# Swapping side chains in a minibinder against LYRM7

The starting design was a 72-residue minibinder modelled against bovine LYRM7, a Complex III assembly factor. It paired its strands with the target's strands and laid a helix against the target's helices.

Target sequence: MGQAAKVLQLFKTLHRTRQQVFKNDARALEAARKKINEEFKCNKTETSPKKIEELIKIGSDVELILRTSVIQGIHTDHNTLKLVPRKDLLIENVPYCDAPTQKQ

Starting design: PLRIEFLGVEAPIPASLTEEERAIFLESGSLPMPYREVRRRIEAGEDPEEIARFVAREALRLRRRLARFFLQ

The two are predicted to dock like this:
């Protein structure tokens, strides 16, 4: 897969994951949409293959954190914040991302 | 909020948190949390208040990793 195709695929994957993860959080959903679009727009003119590959790795790390580690916090009428995992996190085989990933 | 509930466990918000750590629990919506490690600590019988402290600290760490692309 060529480097440009990897960038496009990452862009699509980040938006798909954003929509899953922030489904019930309109503020974060919109903030993430703007941020992903801004980052890919700002890096569109980058021509160094080494820099582009580094940006792909950073974006992939972000996507993994979103998919594996983001949950919903719901404030109840009893002064309690309830932390609710998504259904796909309840599958026991979802990996925990516990360290910075610079290379996979 | 005065308490948090996670995976069937309830804890008071730890008094010893920094303002930044406590602010994690003031937000509604999505937050980063290391789900499997939290579950493991619950199953090991660790003190719920200490687990809540771990959640706050890890949420900040993960938020900082996301800052490049995601959180303002």

Binder R3 and E5 made backbone hydrogen bonds along target N79, L81 and L83, while binder G29, L31 and M33 did the same with target G73, I71 and S69. On the binder's third helix, R65, L66 and F69 covered the surface around target V62 and I65.

All the structures and effects on binding here were computed, not measured. Each variant was compared with the parent sequence, the best design up to that point.

## E27->R

The loop swap E27->R was predicted to improve binding slightly. The glutamate's backbone had hydrogen-bonded to target H75, whereas the arginine only grazed H75 and L81, so the contacts did not explain the gain. The swap was kept.

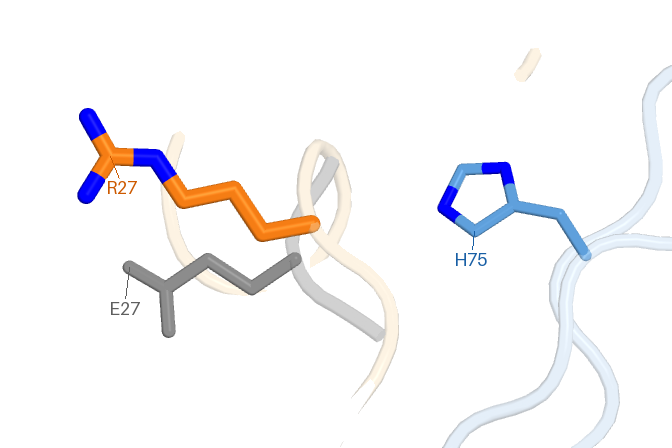
E27->R beside target H75, with the old side chain in gray, the new one in orange and the target in blue. Each close-up shows one of several predicted models, with close polar atoms joined by dashes; the text counts only contacts that most of the models share.

## S30->P and L71->P

With S30->P and L71->P, the modelled interaction got stronger, and both entered the parent sequence. Binder P30 gave up the serine's hydrogen bonds to target D25 and Q72 but stayed against target F22. Binder P71 reached target A31, where the leucine had no lasting contact, and binder R68 gained a salt bridge to target E39. Proline restricts the backbone, which may have helped at either site.

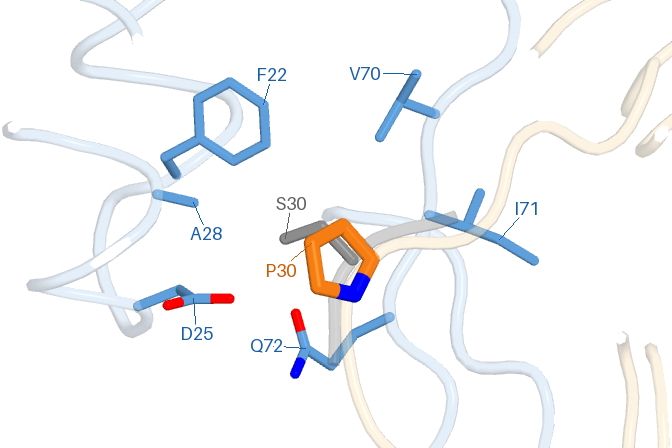
S30->P among target F22, D25, A28 and Q72.

## R3->K, E20->A and R27->E

Combining R3->K, E20->A and R27->E left predicted binding about the same. Binder K3 preserved the strand pairing and added contact with target T80, position 20 stayed off the interface, and E27 recovered its backbone bond to target H75. The salt bridge from binder R68 disappeared, perhaps offsetting those gains. None of the swaps was retained.

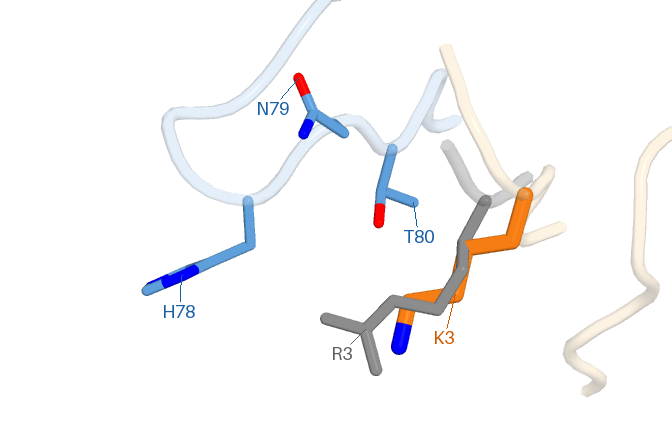
R3->K near target H78, N79 and T80.

## E5->T and V55->L

E5->T with V55->L made no real difference in the model, and the parent sequence stood. The threonine leaned on target T80 instead of K82 but kept the backbone bonds, which need no particular side chain. Binder position 55 merely brushed target L83 either way.

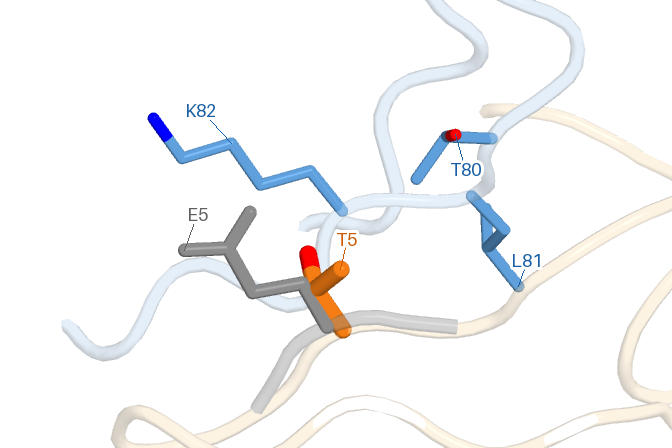
E5->T alongside target T80, L81 and K82.

## G29->Q, P32->E and L66->D

The variant carrying G29->Q, P32->E and L66->D was far less likely to bind, by the model, and was dropped. It could not be placed reliably, leaving only the old contacts as clues. Binder L66 had nestled against target V62, I65 and L66, a greasy patch ill suited to aspartate's charge. Binder G29 had paired with target G73, and P32 had skimmed target S69 and V70, so disturbed strand pairing was also plausible.

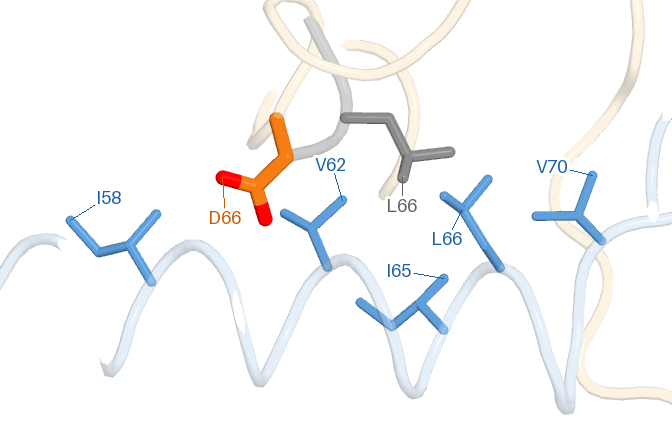
L66->D with target I58, V62, I65, L66 and V70.

## L7->Y

L7->Y left the modelled interaction essentially unchanged and was not adopted. Both side chains rested on target P85, suggesting that an aromatic ring offered this loop little that leucine did not.

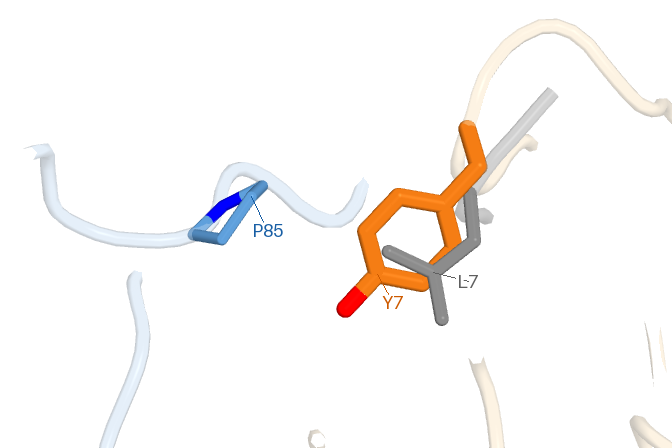
L7->Y next to target P85.

## F25->S

F25->S was predicted to impair binding severely. From the binder's first helix, phenylalanine had pressed against target L81, which the small, polar serine hardly reached. This lone swap pointed to a need for hydrophobic bulk, perhaps to support the binder's own fold as well. F25 stayed.

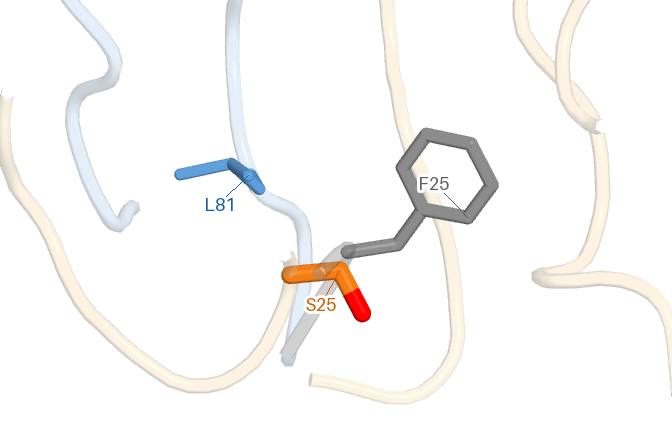
F25->S facing target L81.

## F6->M and R36->H

Together, F6->M and R36->H were predicted to destabilize the complex, and both were discarded. Methionine still lay on target L83, and histidine traded a glancing contact with target N93 for packing and a hydrogen bond at V94. A flexible chain may have replaced the F6 ring poorly, though the two swaps were not separated.

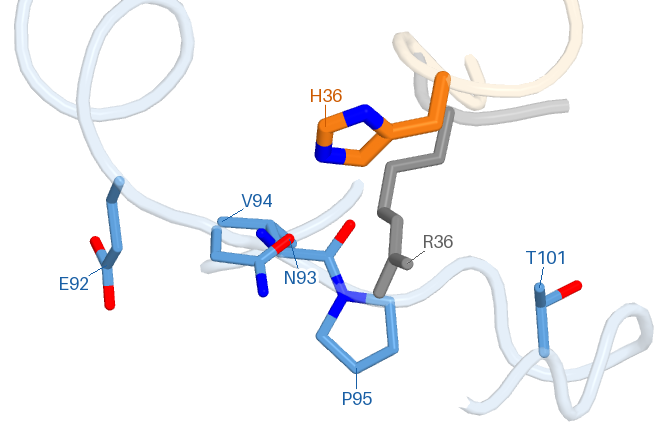
R36->H near target E92, N93, V94 and P95.

## S28->Y and M33->F

S28->Y and M33->F weakened the modelled interaction and were set aside. Tyrosine lay against target H75 in place of serine's hydrogen bond to its backbone, while phenylalanine kept methionine's contacts with target I71 and L83. Binder G29 lost its bond to target G73, hinting that the added bulk strained the strand pairing.

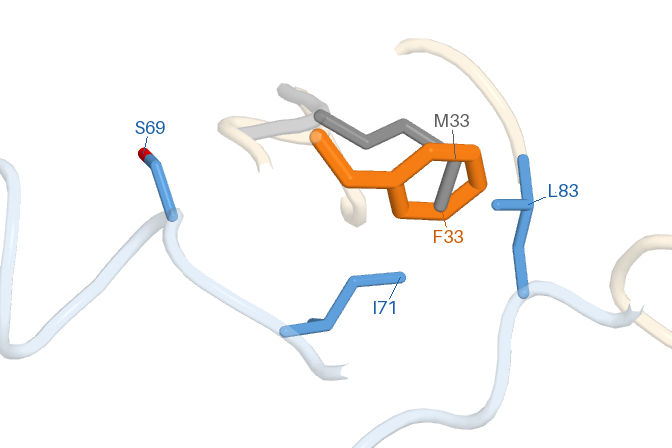
M33->F among target S69, I71 and L83.

## M33->V and L62->E

The pair M33->V and L62->E was predicted to diminish binding, so the parent sequence held. Valine touched target I71 but no longer L83. Glutamate largely gave up leucine's contact with target I65, and binder R65 lost its salt bridge to target D61. Poorer hydrophobic coverage at either site could have been responsible.

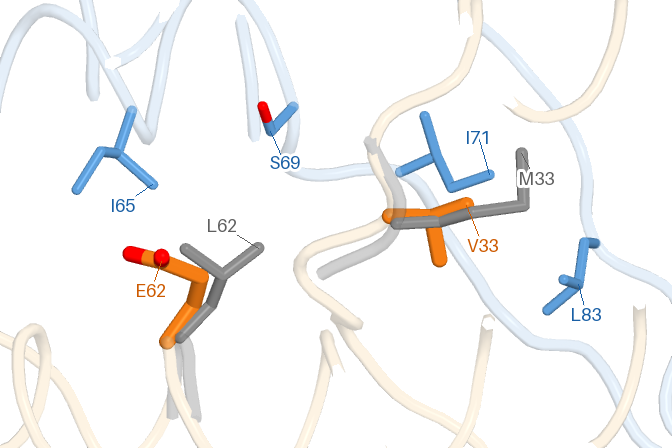
M33->V and L62->E with target I65, S69, I71 and L83.

## E10->N and I24->S

E10->N and I24->S made the design less likely to bind, by the model, and neither was kept. Position 10 only grazed target T80 before and after, and position 24 had no stable target contact. Binder F25, however, came off target L81, so losing the neighbouring isoleucine may have loosened that helix.

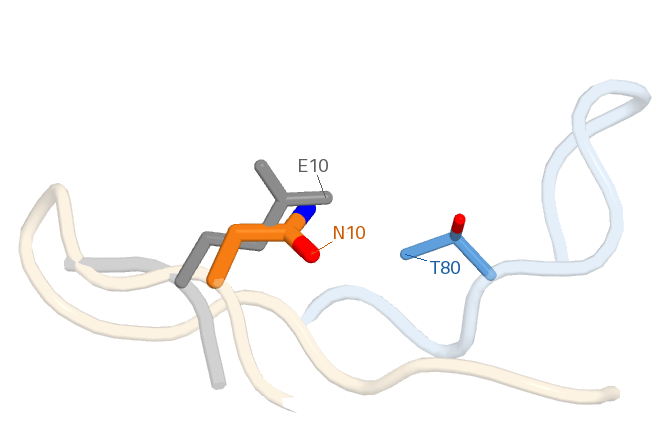
E10->N beside target T80.

## R3->K

On its own, R3->K gave a slight predicted boost to binding and joined the parent sequence. Lysine kept the backbone bonds to target N79 and L81 and added packing against T80. So small a benefit could have been masked by its companion swaps earlier.

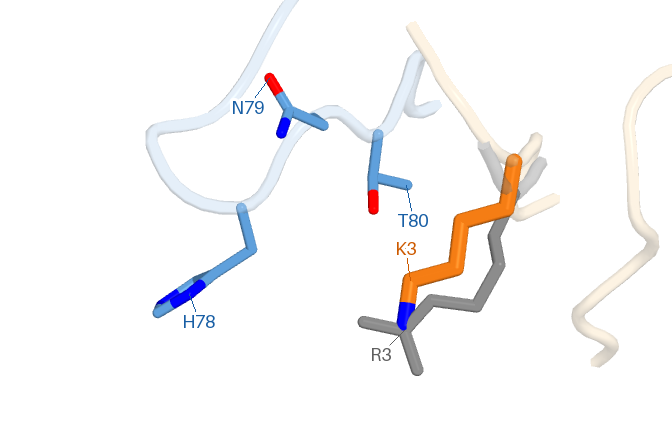
R3->K alongside target H78, N79 and T80.

## F6->L and P32->W

With F6->L and P32->W, the modelled interaction got much weaker, and the variant was abandoned. Leucine still met target L83, and tryptophan settled on target V70, which proline had only skimmed. Binder L2 lost its backbone bond to target N79. The bulky indole may have shifted the strands, or the F6 ring may again have been missed.

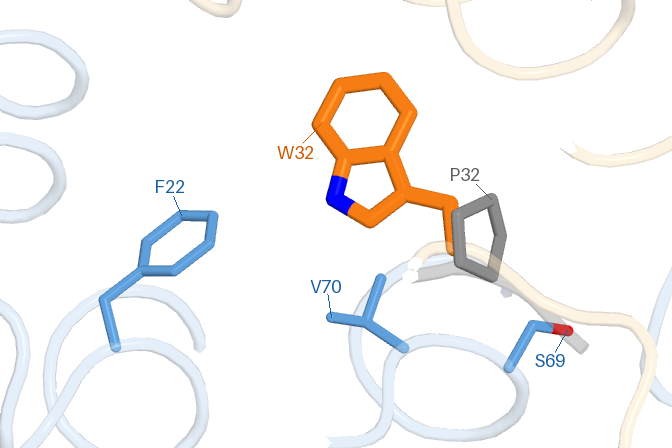
P32->W near target F22, S69 and V70.

## K3->R, M33->I and P71->R

K3->R, M33->I and P71->R were predicted to stabilize the complex slightly, and all were carried forward. Binder R3 matched the lysine's contacts, and I33 reached target L83 as well as I71. Where proline had by now no steady partner, binder R71 formed a salt bridge to target E39, replacing the one from binder R68. No single swap could be credited.

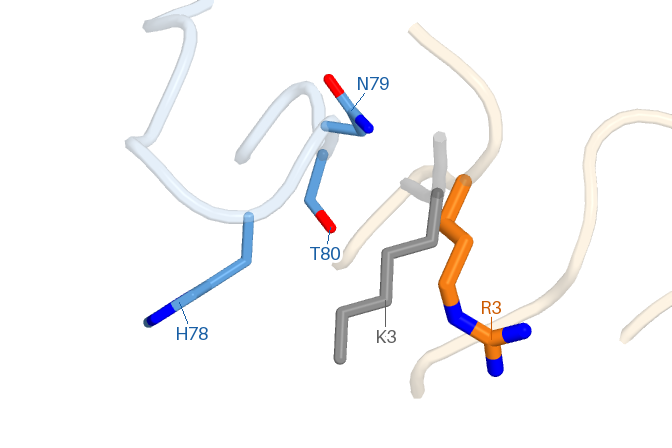
K3->R next to target H78, N79 and T80.

## P30->S

The reversion P30->S was predicted to impair binding, so proline remained. Serine restored the hydrogen bonds to target D25 and Q72 and still touched F22. Those extra bonds were evidently not enough: polar groups must shed water to pair, and proline may have held the strand in a more useful shape.

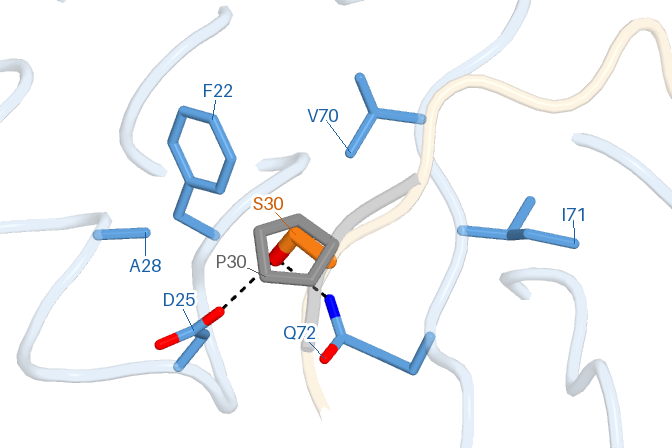
P30->S among target F22, D25, A28 and Q72.

## L31->K and L66->I

L31->K and L66->I strengthened the modelled interaction, and both were adopted. Lysine kept the backbone bond to target I71 and added contact with L83, presumably through its hydrocarbon stem. Isoleucine held target I65 but let go of V62 and L66. Elsewhere, binder R39 gained a salt bridge to target E92, and binder F69 reached target I58. Which swap mattered more was unresolved.

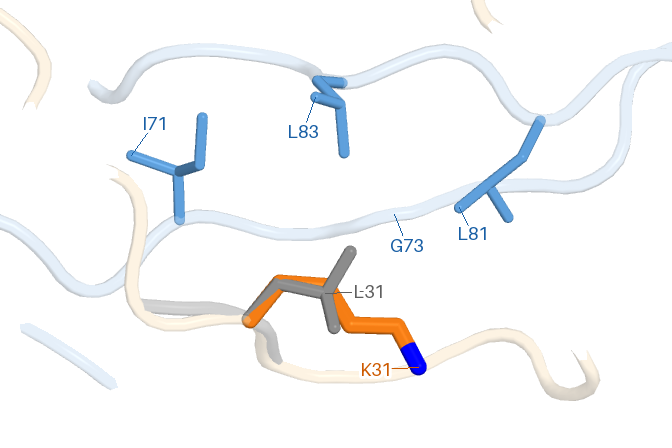
L31->K with target I71, G73, L81 and L83.

## K31->I, I33->V and Y35->F

K31->I, I33->V and Y35->F together diminished predicted binding and were rejected. Binder positions 31 and 33 both lay on target I71 but lost L83, and the salt bridge to target E92 vanished. Phenylalanine preserved tyrosine's contacts with target P85, L89 and L90. Uncovering L83 was a plausible cause, as in the earlier V33 variant.

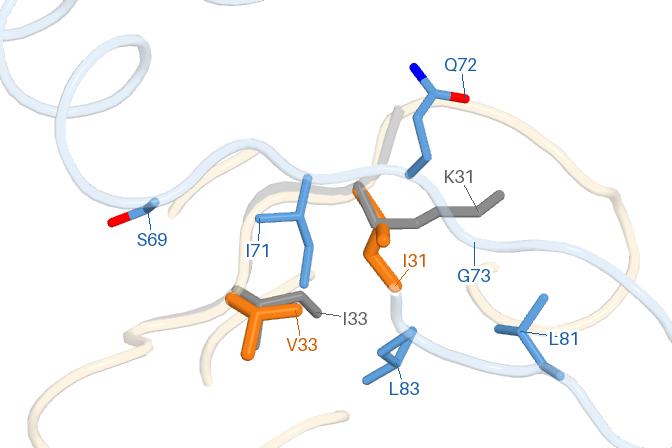
K31->I and I33->V near target S69, I71, L81 and L83.

## What LYRM7 wanted from a binder

The best design overall came from the L31->K and L66->I variant. It had a confidently modelled interface and was predicted to bind far better than the start, from which it differed by E27->R, S30->P, L31->K, M33->I, L66->I and L71->R.

Final design: PLRIEFLGVEAPIPASLTEEERAIFLRSGPKPIPYREVRRRIEAGEDPEEIARFVAREALRLRRRIARFFRQ

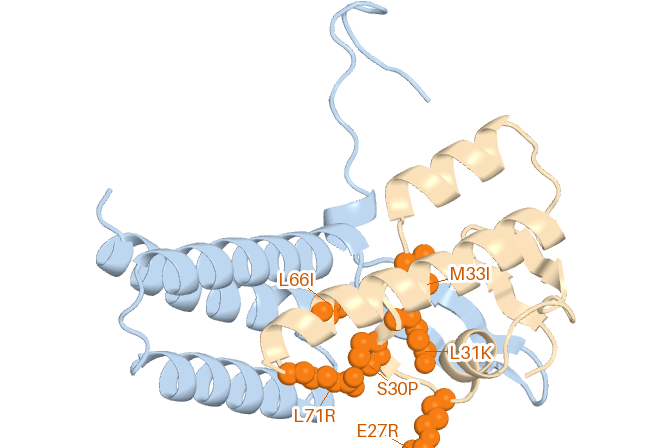
The whole final complex, with the target in pale blue, the binder in pale orange and side chains that differ from the start as orange spheres.

The predictions favored backbone pairing along both target strands, through binder positions 3 and 5 on one side and 29, 31 and 33 on the other. Position 3 accepted arginine or lysine, while position 30 preferred proline to serine. Around that framework they favored nonpolar cover: binder F25 on target L81, and binder F6, I33 and the long K31 side chain on target L83. Binder Y35 supplied a ring against target P85, L89 and L90.

On the third helix, the favored design placed hydrophobic L62, I66, F69 and F70 against the target's helices. Binder arginines 39, 65 and 68 met the acidic target residues E92, D61 and E54, respectively.

The clearest thing to avoid was a small polar residue at binder position 25. Less certainly, because those swaps came in groups, the predictions disfavored acids at 62 or 66, valine at 33, replacing F6, I24 or G29, and large aromatic rings at 28, 32 or 33.